Client: What chemical problem does this site pose?

Consultant: The target, ribosome hibernation promoting factor from Lentisphaerota, presents aromatic rings among charged groups and exposed loop backbone. A binder has to cover the rings while leaving the polar groups with partners or water. All structures and outcomes here are computed predictions, with no experiment behind them.

Client: The target sequence is: MEIIVSGRHFTVTNELKSHVEDKLNAILSDKHLKISSVRVVLSVEKNRSQAEIVVNGKNLSFEADHDAYDMYEAIDKTVLKIEHQLSKRVDKLQDHHKKDSKPVLAEEATEEAAD

The starting nanobody, numbered sequentially along its chain, is: EVQLVESGGGLVQPGGSLRLSCAASGRTLSRYNMAWFRQAPGQEREFVAGIEGSTGSTLYADSVRGRFTNSRDNSKNTLYLQMNSLRAEDTAVYYCAASFADLRDLEADADYVSYWGQGTLVTVSS

Folding the sequences together gives this model.
Amino acid sequence: MEIIVSGRHFTVTNELKSHVEDKLNAILSDKHLKISSVRVVLSVEKNRSQAEIVVNGKNLSFEADHDAYDMYEAIDKTVLKIEHQLSKRVDKLQDHHKKDSKPVLAEEATEEAAD
Amino acid sequence: EVQLVESGGGLVQPGGSLRLSCAASGRTLSRYNMAWFRQAPGQEREFVAGIEGSTGSTLYADSVRGRFTNSRDNSKNTLYLQMNSLRAEDTAVYYCAASFADLRDLEADADYVSYWGQGTLVTVSS
């Protein structure tokens, strides 16, 4: 898993880079997820900070952003948004694995595509 | 939440010295770039001095370079501005400021400041 952190109007410190990398590694280390890339853009717009995170992998894509006065808060809130999306995806995968080998109604199979 | 409280202002004679303090909350000094601004009557707030939180690197306005020293004490969570060789033109309200923006952006545009202190008055008069 490759995490790329970049800054706009803002110099990303080693402490901050480690902070965001540690948070992302903690939520994305599930062995069943095939994460290929994570892009983090940290920016300052006037007196506010923004963090944007895009996660891509096999059959998955998450993105979120948040702005705050404190860049650490912006990062933490954005990571929480990614974690929430991840939790929903994992729950759906686990629900599919609970089904037995018996055929299920085609409607359930097609409903998964509509979600 | 960032809280900034300045102190140390007062009346001083030309050629005198004064040290301003800015008490900061939490981890503000290490995480934010910190700066001093000042505002004379009828003027815009102007950058005086800045210090990068991560490195301690400093930037000074031309008008104060060589006379003012910006420093910090992380154990007391306090930013200092040592002002030497004071002149009447240094009379102003001095503000402590915090931002994630680079010091050059802060010097160019006070709108990059995220948090301001309430200010402390420095009067240089004979």

The first step changes binder Phe100 to Glu, Val113 to Asn and Tyr115 to His. What happens?

Consultant: In CDR3, Phe100 lies against target Phe10, Asp70, Met71 and Tyr72, Val113 grazes target Asn47, and Tyr115 rests on target Tyr69. The replacements are predicted to be strongly deleterious, leaving no reliable pose. A carboxylate may suit that largely nonpolar patch poorly. The starting design remains our reference, the best so far.

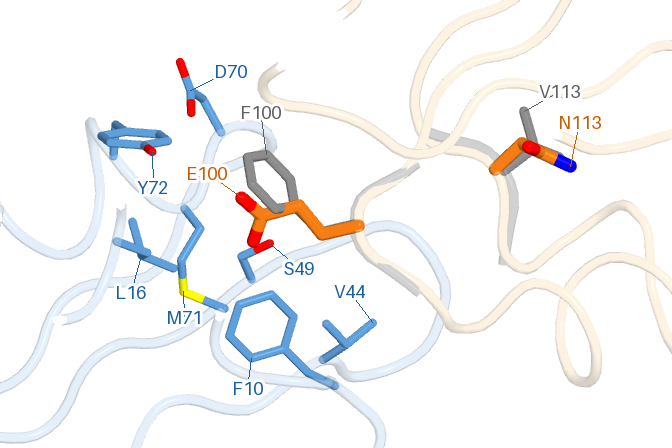
Phe100 to Glu and Val113 to Asn, overlaid on the reference pose near target Phe10, Met71 and Tyr72, with old side chains gray, new ones orange and target residues blue. Throughout, dashed lines are the polar contacts of just the one model drawn; some don't hold up in repeat predictions, and the text doesn't count them.

Client: What about binder Ala101 to Ile with Tyr115 to Trp?

Consultant: Ala101 brushes target His9 and Val44, while Tyr115 meets target Tyr69. This pair is expected to hurt badly, and placement becomes uncertain. Both side chains grow, so crowding is plausible.

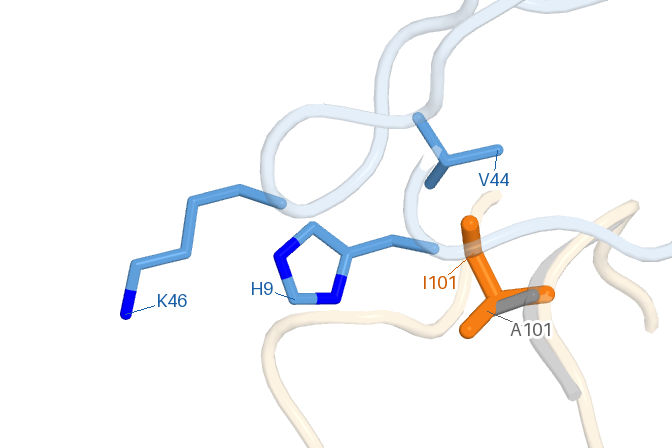
Ala101 to Ile, overlaid on the reference pose beside target His9, Val44 and Lys46.

Client: And binder Arg31 to Leu with Tyr112 to Trp?

Consultant: Arg31, in CDR1, forms a salt bridge with target Glu15 and leans on Tyr72. Binder Tyr112 covers target Val44 and Lys46. The variant is expected to be a much weaker binder, with no dependable pose. Leucine cannot pair with a charge, and tryptophan may be too bulky.

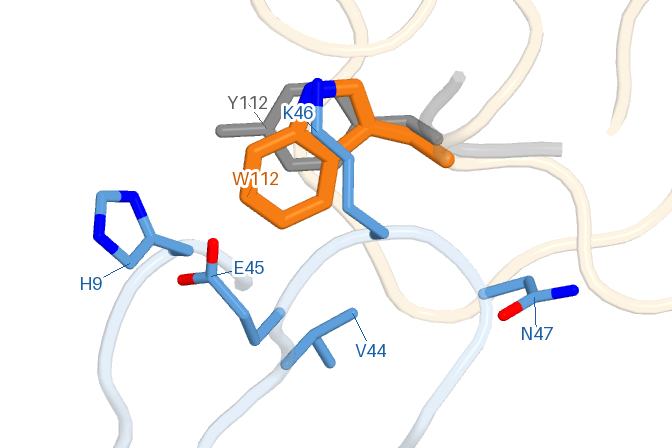
Tyr112 to Trp, with target Val44, Lys46 and Asn47.

Client: Suppose we change binder Arg31 to Ile and Tyr115 to Met?

Consultant: These positions contact target Glu15 and Tyr72, and target Tyr69, respectively. The combination is predicted to be severely deleterious, and the complex is poorly defined. Losing either the positive charge or the ring could be responsible.

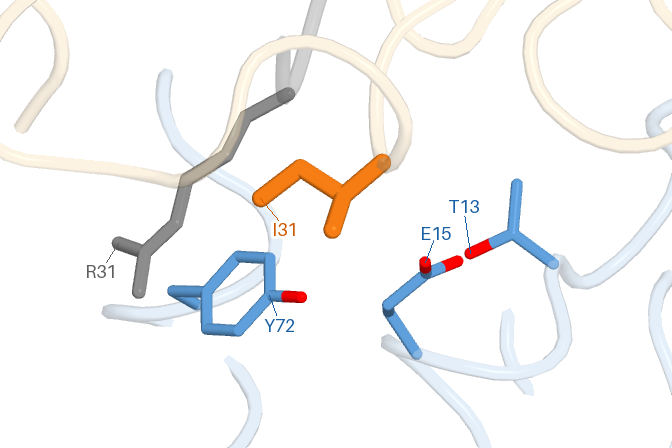
Arg31 to Ile, near target Thr13, Glu15 and Tyr72.

Client: How does binder Asp109 to Asn fare with Tyr112 to Trp?

Consultant: Both engage target Lys46, Asp109 by a salt bridge and Tyr112 by packing, which extends to Val44. The step is expected to hurt greatly, and no convincing pose emerges. Neutralizing the acid could matter, although Trp112 also appears in an earlier losing pair.

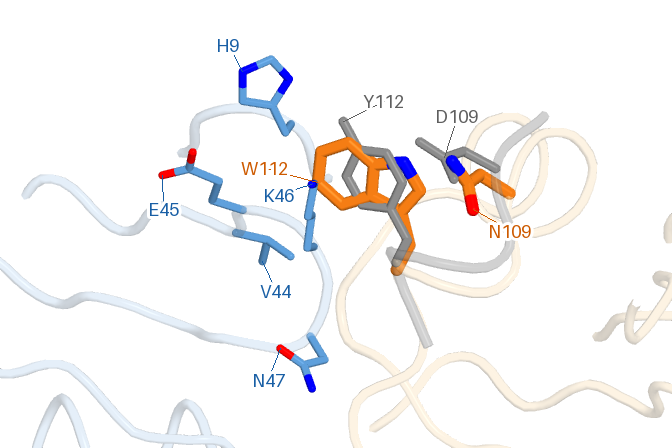
Tyr112 to Trp and Asp109 to Asn, around target Val44 and Lys46.

Client: Next, binder Asp102 to Tyr and Val113 to Leu?

Consultant: Asp102 touches target Phe10 and hydrogen bonds with Thr11, including its backbone. Val113 only skims target Asn47. This design is expected to be a stronger binder and becomes the reference. Tyr102 packs against target His9 and Phe10 and hydrogen bonds to the Phe10 backbone. Leu113 stays marginal, and binder Tyr112 loses target Val44. The new ring probably covers this aromatic loop better, though its effect is not isolated.

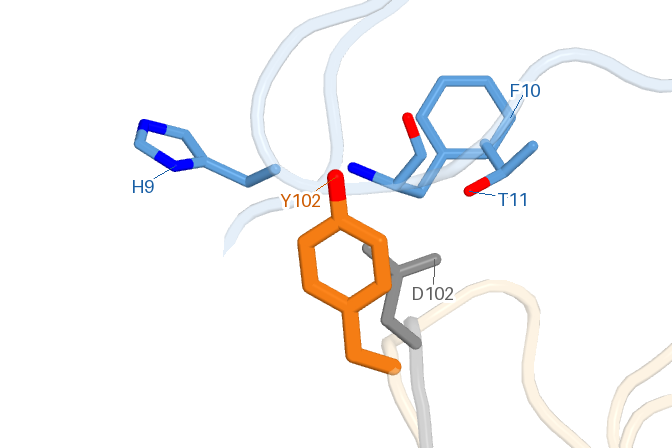
Asp102 to Tyr, beside target His9, Phe10 and Thr11.

Client: From there, binder Arg31 to Phe and Tyr112 to Phe?

Consultant: Arg31 contacts target Glu15 and Tyr72, and Tyr112 rests on target Lys46. Together the replacements are expected to hurt substantially, with no trustworthy placement. A rigid, neutral ring may substitute poorly for arginine beside an acid.

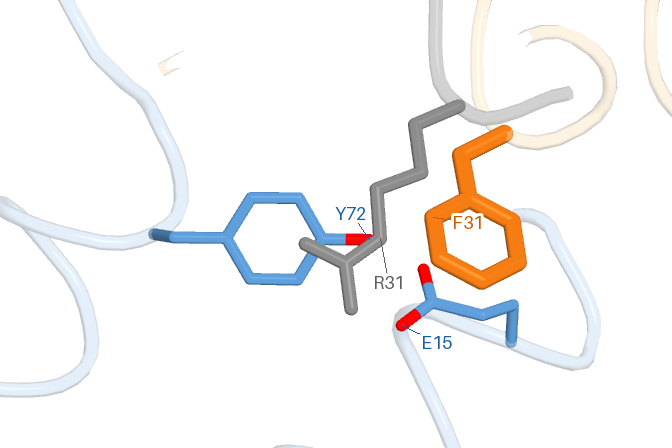
Arg31 to Phe, near target Glu15 and Tyr72.

Client: What of binder Asp111 to Glu and Tyr115 to Phe?

Consultant: Asp111 shares a backbone hydrogen bond with target Asn47, and Tyr115 now only brushes target Tyr69 and Asp70. The pair is predicted to be beneficial, so both carry forward. Glu111 keeps the backbone bond, while Phe115 settles against Tyr69 and Asp70. Binder Arg27 gains a salt bridge to target Asp70, and binder Ser114 packs against Asn47. Dropping the hydroxyl may let the ring sit closer, but Glu111 could contribute too.

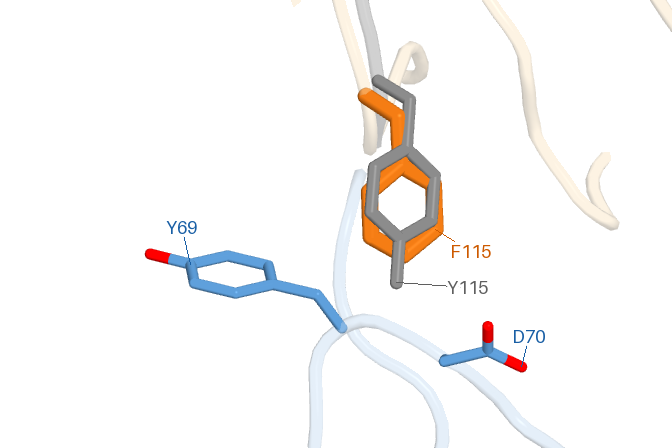
Tyr115 to Phe, beside target Tyr69 and Asp70.

Client: Then binder Phe100 to Leu and Glu111 to Ala?

Consultant: Phe100 sits on target Asp70, Met71 and Tyr72, and Glu111 holds the backbone of target Asn47. A far weaker binder is expected, without a reliable pose. Alanine can still make backbone bonds, so suspicion falls more on losing the broad ring at 100.

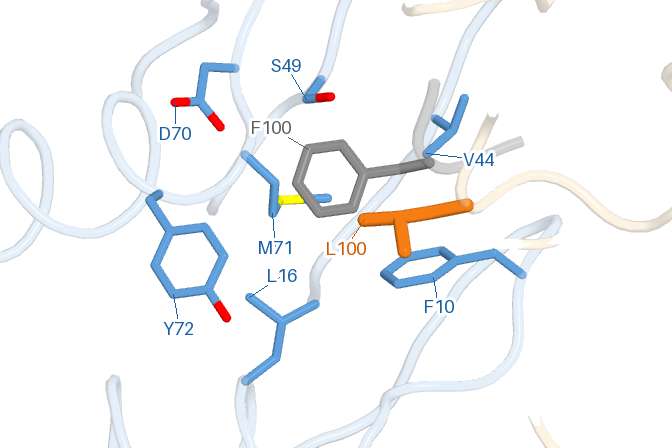
Phe100 to Leu, among target Phe10, Asp70, Met71 and Tyr72.

Client: How about binder Arg31 to Gly with Tyr112 to Phe?

Consultant: Arg31 pairs with target Glu15 and packs against it and Tyr72, while Tyr112 lies along target Lys46. This is predicted to be deleterious. Gly31 merely grazes target Thr13, whereas Phe112 retains Lys46. Binder Tyr32 shifts its packing from target Asp70 to Tyr72 and bonds to the Met71 backbone. Binder Phe100 trades Asp70 for Phe10, and Ser114 stops packing on Asn47. Removing arginine seems the likelier cost, since Phe112 keeps its contact.

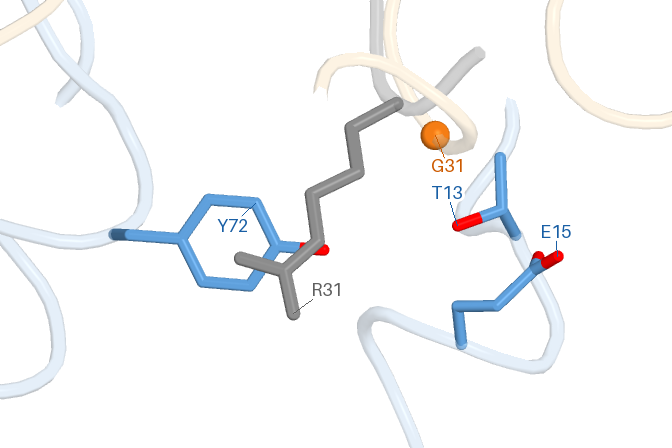
Arg31 to Gly, near target Thr13, Glu15 and Tyr72.

Client: And binder Arg31 to Asp with Phe100 to Val?

Consultant: Both touch target Tyr72. Arg31 also reaches Glu15, and Phe100 reaches Asp70 and Met71. The replacements are expected to hurt heavily. Asp31 keeps Tyr72 but loses the salt bridge, Val100 packs against target Phe10 and Met71, and binder Ser114 again loses its Asn47 packing. Repulsion from Glu15 and poorer coverage by valine are both plausible.

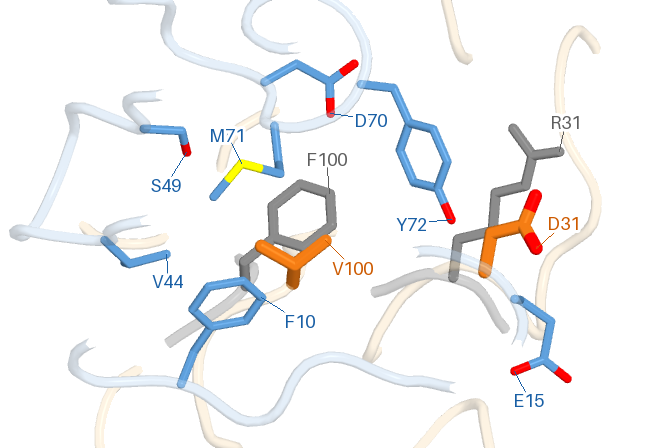
Phe100 to Val and Arg31 to Asp, with target Phe10, Glu15, Met71 and Tyr72.

Client: What happens with binder Tyr32 to Ile and Ser54 to Asp?

Consultant: Tyr32 packs against and hydrogen bonds to target Asp70. Ser54, in CDR2, lightly touches target Thr13. The prediction is strongly deleterious, with the pose unresolved. Isoleucine cannot supply that hydrogen bond, and the added charge may also cost something.

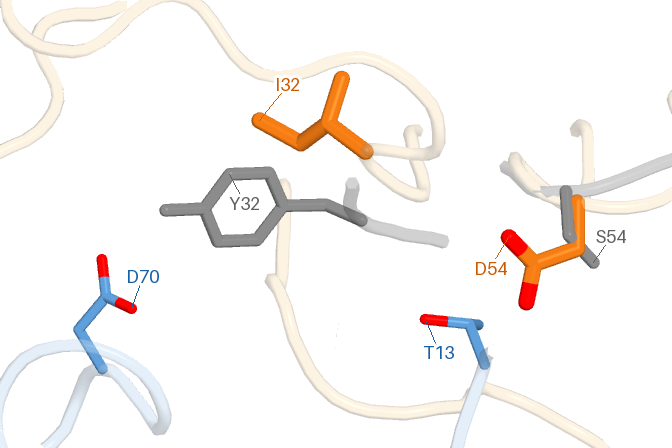
Tyr32 to Ile and Ser54 to Asp, overlaid on the reference pose near target Thr13 and Asp70.

Client: Consider binder Tyr32 to Phe, Phe100 to His and Leu113 to Asp. What then?

Consultant: Tyr32 bonds to target Asp70, Phe100 spans target Asp70 through Tyr72, and Leu113 skims target Asn47. This variant is expected to be a much weaker binder and cannot be placed reliably. It removes a hydrogen-bonding hydroxyl and makes two nonpolar positions polar, any of which could be costly.

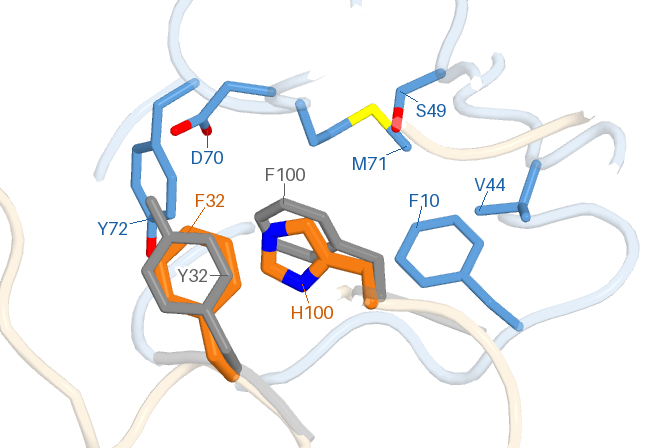
Phe100 to His and Tyr32 to Phe, overlaid on the reference pose near target Asp70, Met71 and Tyr72.

Client: And binder Tyr32 to Asn with Tyr102 to Val?

Consultant: Tyr32 engages target Asp70. Tyr102 covers target His9 and Phe10 and bonds to the latter's backbone. The step is expected to hurt severely, leaving no credible pose. Both shorter side chains probably fail to reach their partners.

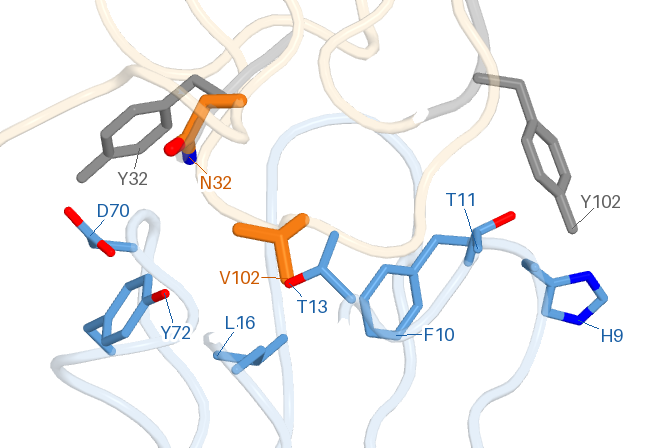
Tyr102 to Val and Tyr32 to Asn, overlaid on the reference pose near target His9, Phe10 and Asp70.

Client: How do binder Thr28 to Asp, Thr55 to Ser and Leu113 to Val fare?

Consultant: Neither threonine makes a lasting target contact, and Leu113 just brushes target Asn47. The set is predicted to be beneficial and gives a new reference. Asp28 and Ser55 also lack steady contacts, Val113 stays peripheral, and binder Ser114 loses its packing on Asn47. The contacts do not explain this gain.

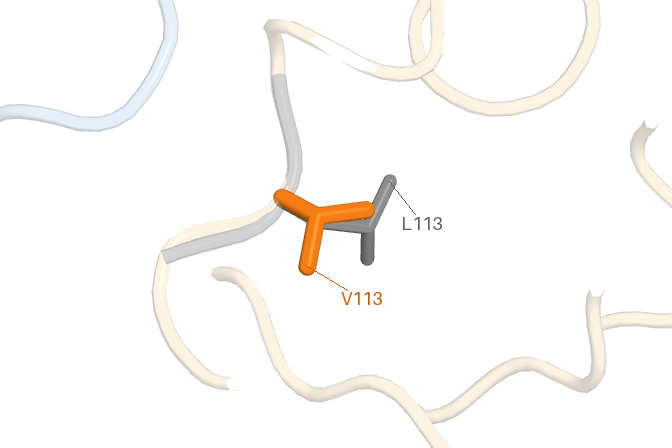
Leu113 to Val, with no target residue close enough to be drawn.

Client: What about binder Ser30 to Gly, Asn33 to Ala and Glu111 to Asp?

Consultant: Ser30 and Asn33 have no consistent target contact, while Glu111 makes the backbone bond to target Asn47. These are predicted to be highly deleterious, with no reliable pose. Asp111 makes that same bond in earlier designs, so a disturbed CDR1 shape is one possible explanation.

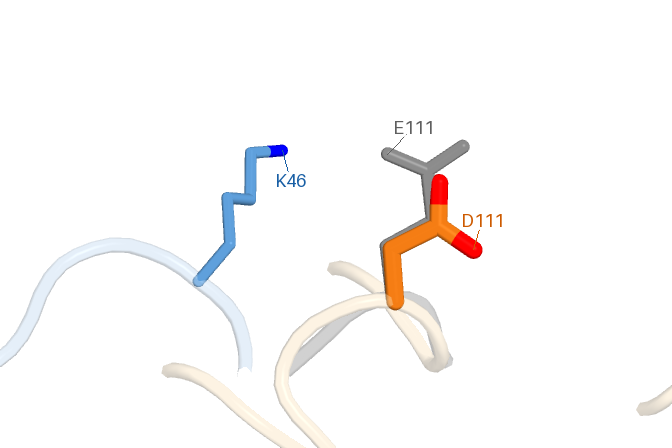
Glu111 to Asp, overlaid on the reference pose near target Lys46.

Client: Which design comes out best overall?

Consultant: The standing reference, which carries Thr28 to Asp, Thr55 to Ser, Asp102 to Tyr, Asp111 to Glu and Tyr115 to Phe, with valine restored at 113. It is expected to be a far stronger binder than the start, and its interface is confidently predicted.

Its sequence is: EVQLVESGGGLVQPGGSLRLSCAASGRDLSRYNMAWFRQAPGQEREFVAGIEGSSGSTLYADSVRGRFTNSRDNSKNTLYLQMNSLRAEDTAVYYCAASFAYLRDLEADAEYVSFWGQGTLVTVSS

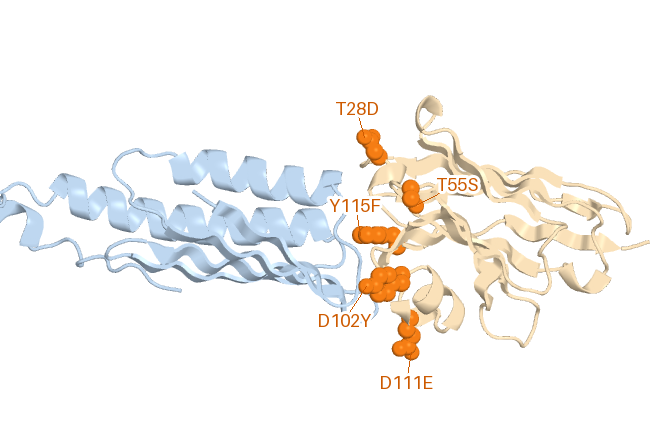
The final complex, with the target pale blue, the binder pale orange and side chains that differ from the start as orange spheres.

Client: So what does this target want from a binder?

Consultant: The predictions favor a spread of aromatic rings: binder Phe100 on target Asp70, Met71 and Tyr72, Tyr102 on target His9, Phe10 and Thr11, Tyr112 on target Lys46, and Phe115 on target Tyr69 and Asp70.

They also favor polar partners around those rings. Binder Arg27 and Tyr32 engage target Asp70, and binder Asp109 pairs with target Lys46. Binder Glu111 and Ser114 bond to the target backbone at Asn47, with Ser114 also reaching Tyr69. Arginine is preferred at binder position 31, though in the final model it packs on target Tyr72 without the Glu15 salt bridge.

Since replacements always come in groups, the warnings are inferences. The predictions argue against smaller or polar residues at binder position 100, removing Arg31 or the hydroxyl of Tyr32, bulkier residues at 101, and tryptophan at 112 or 115.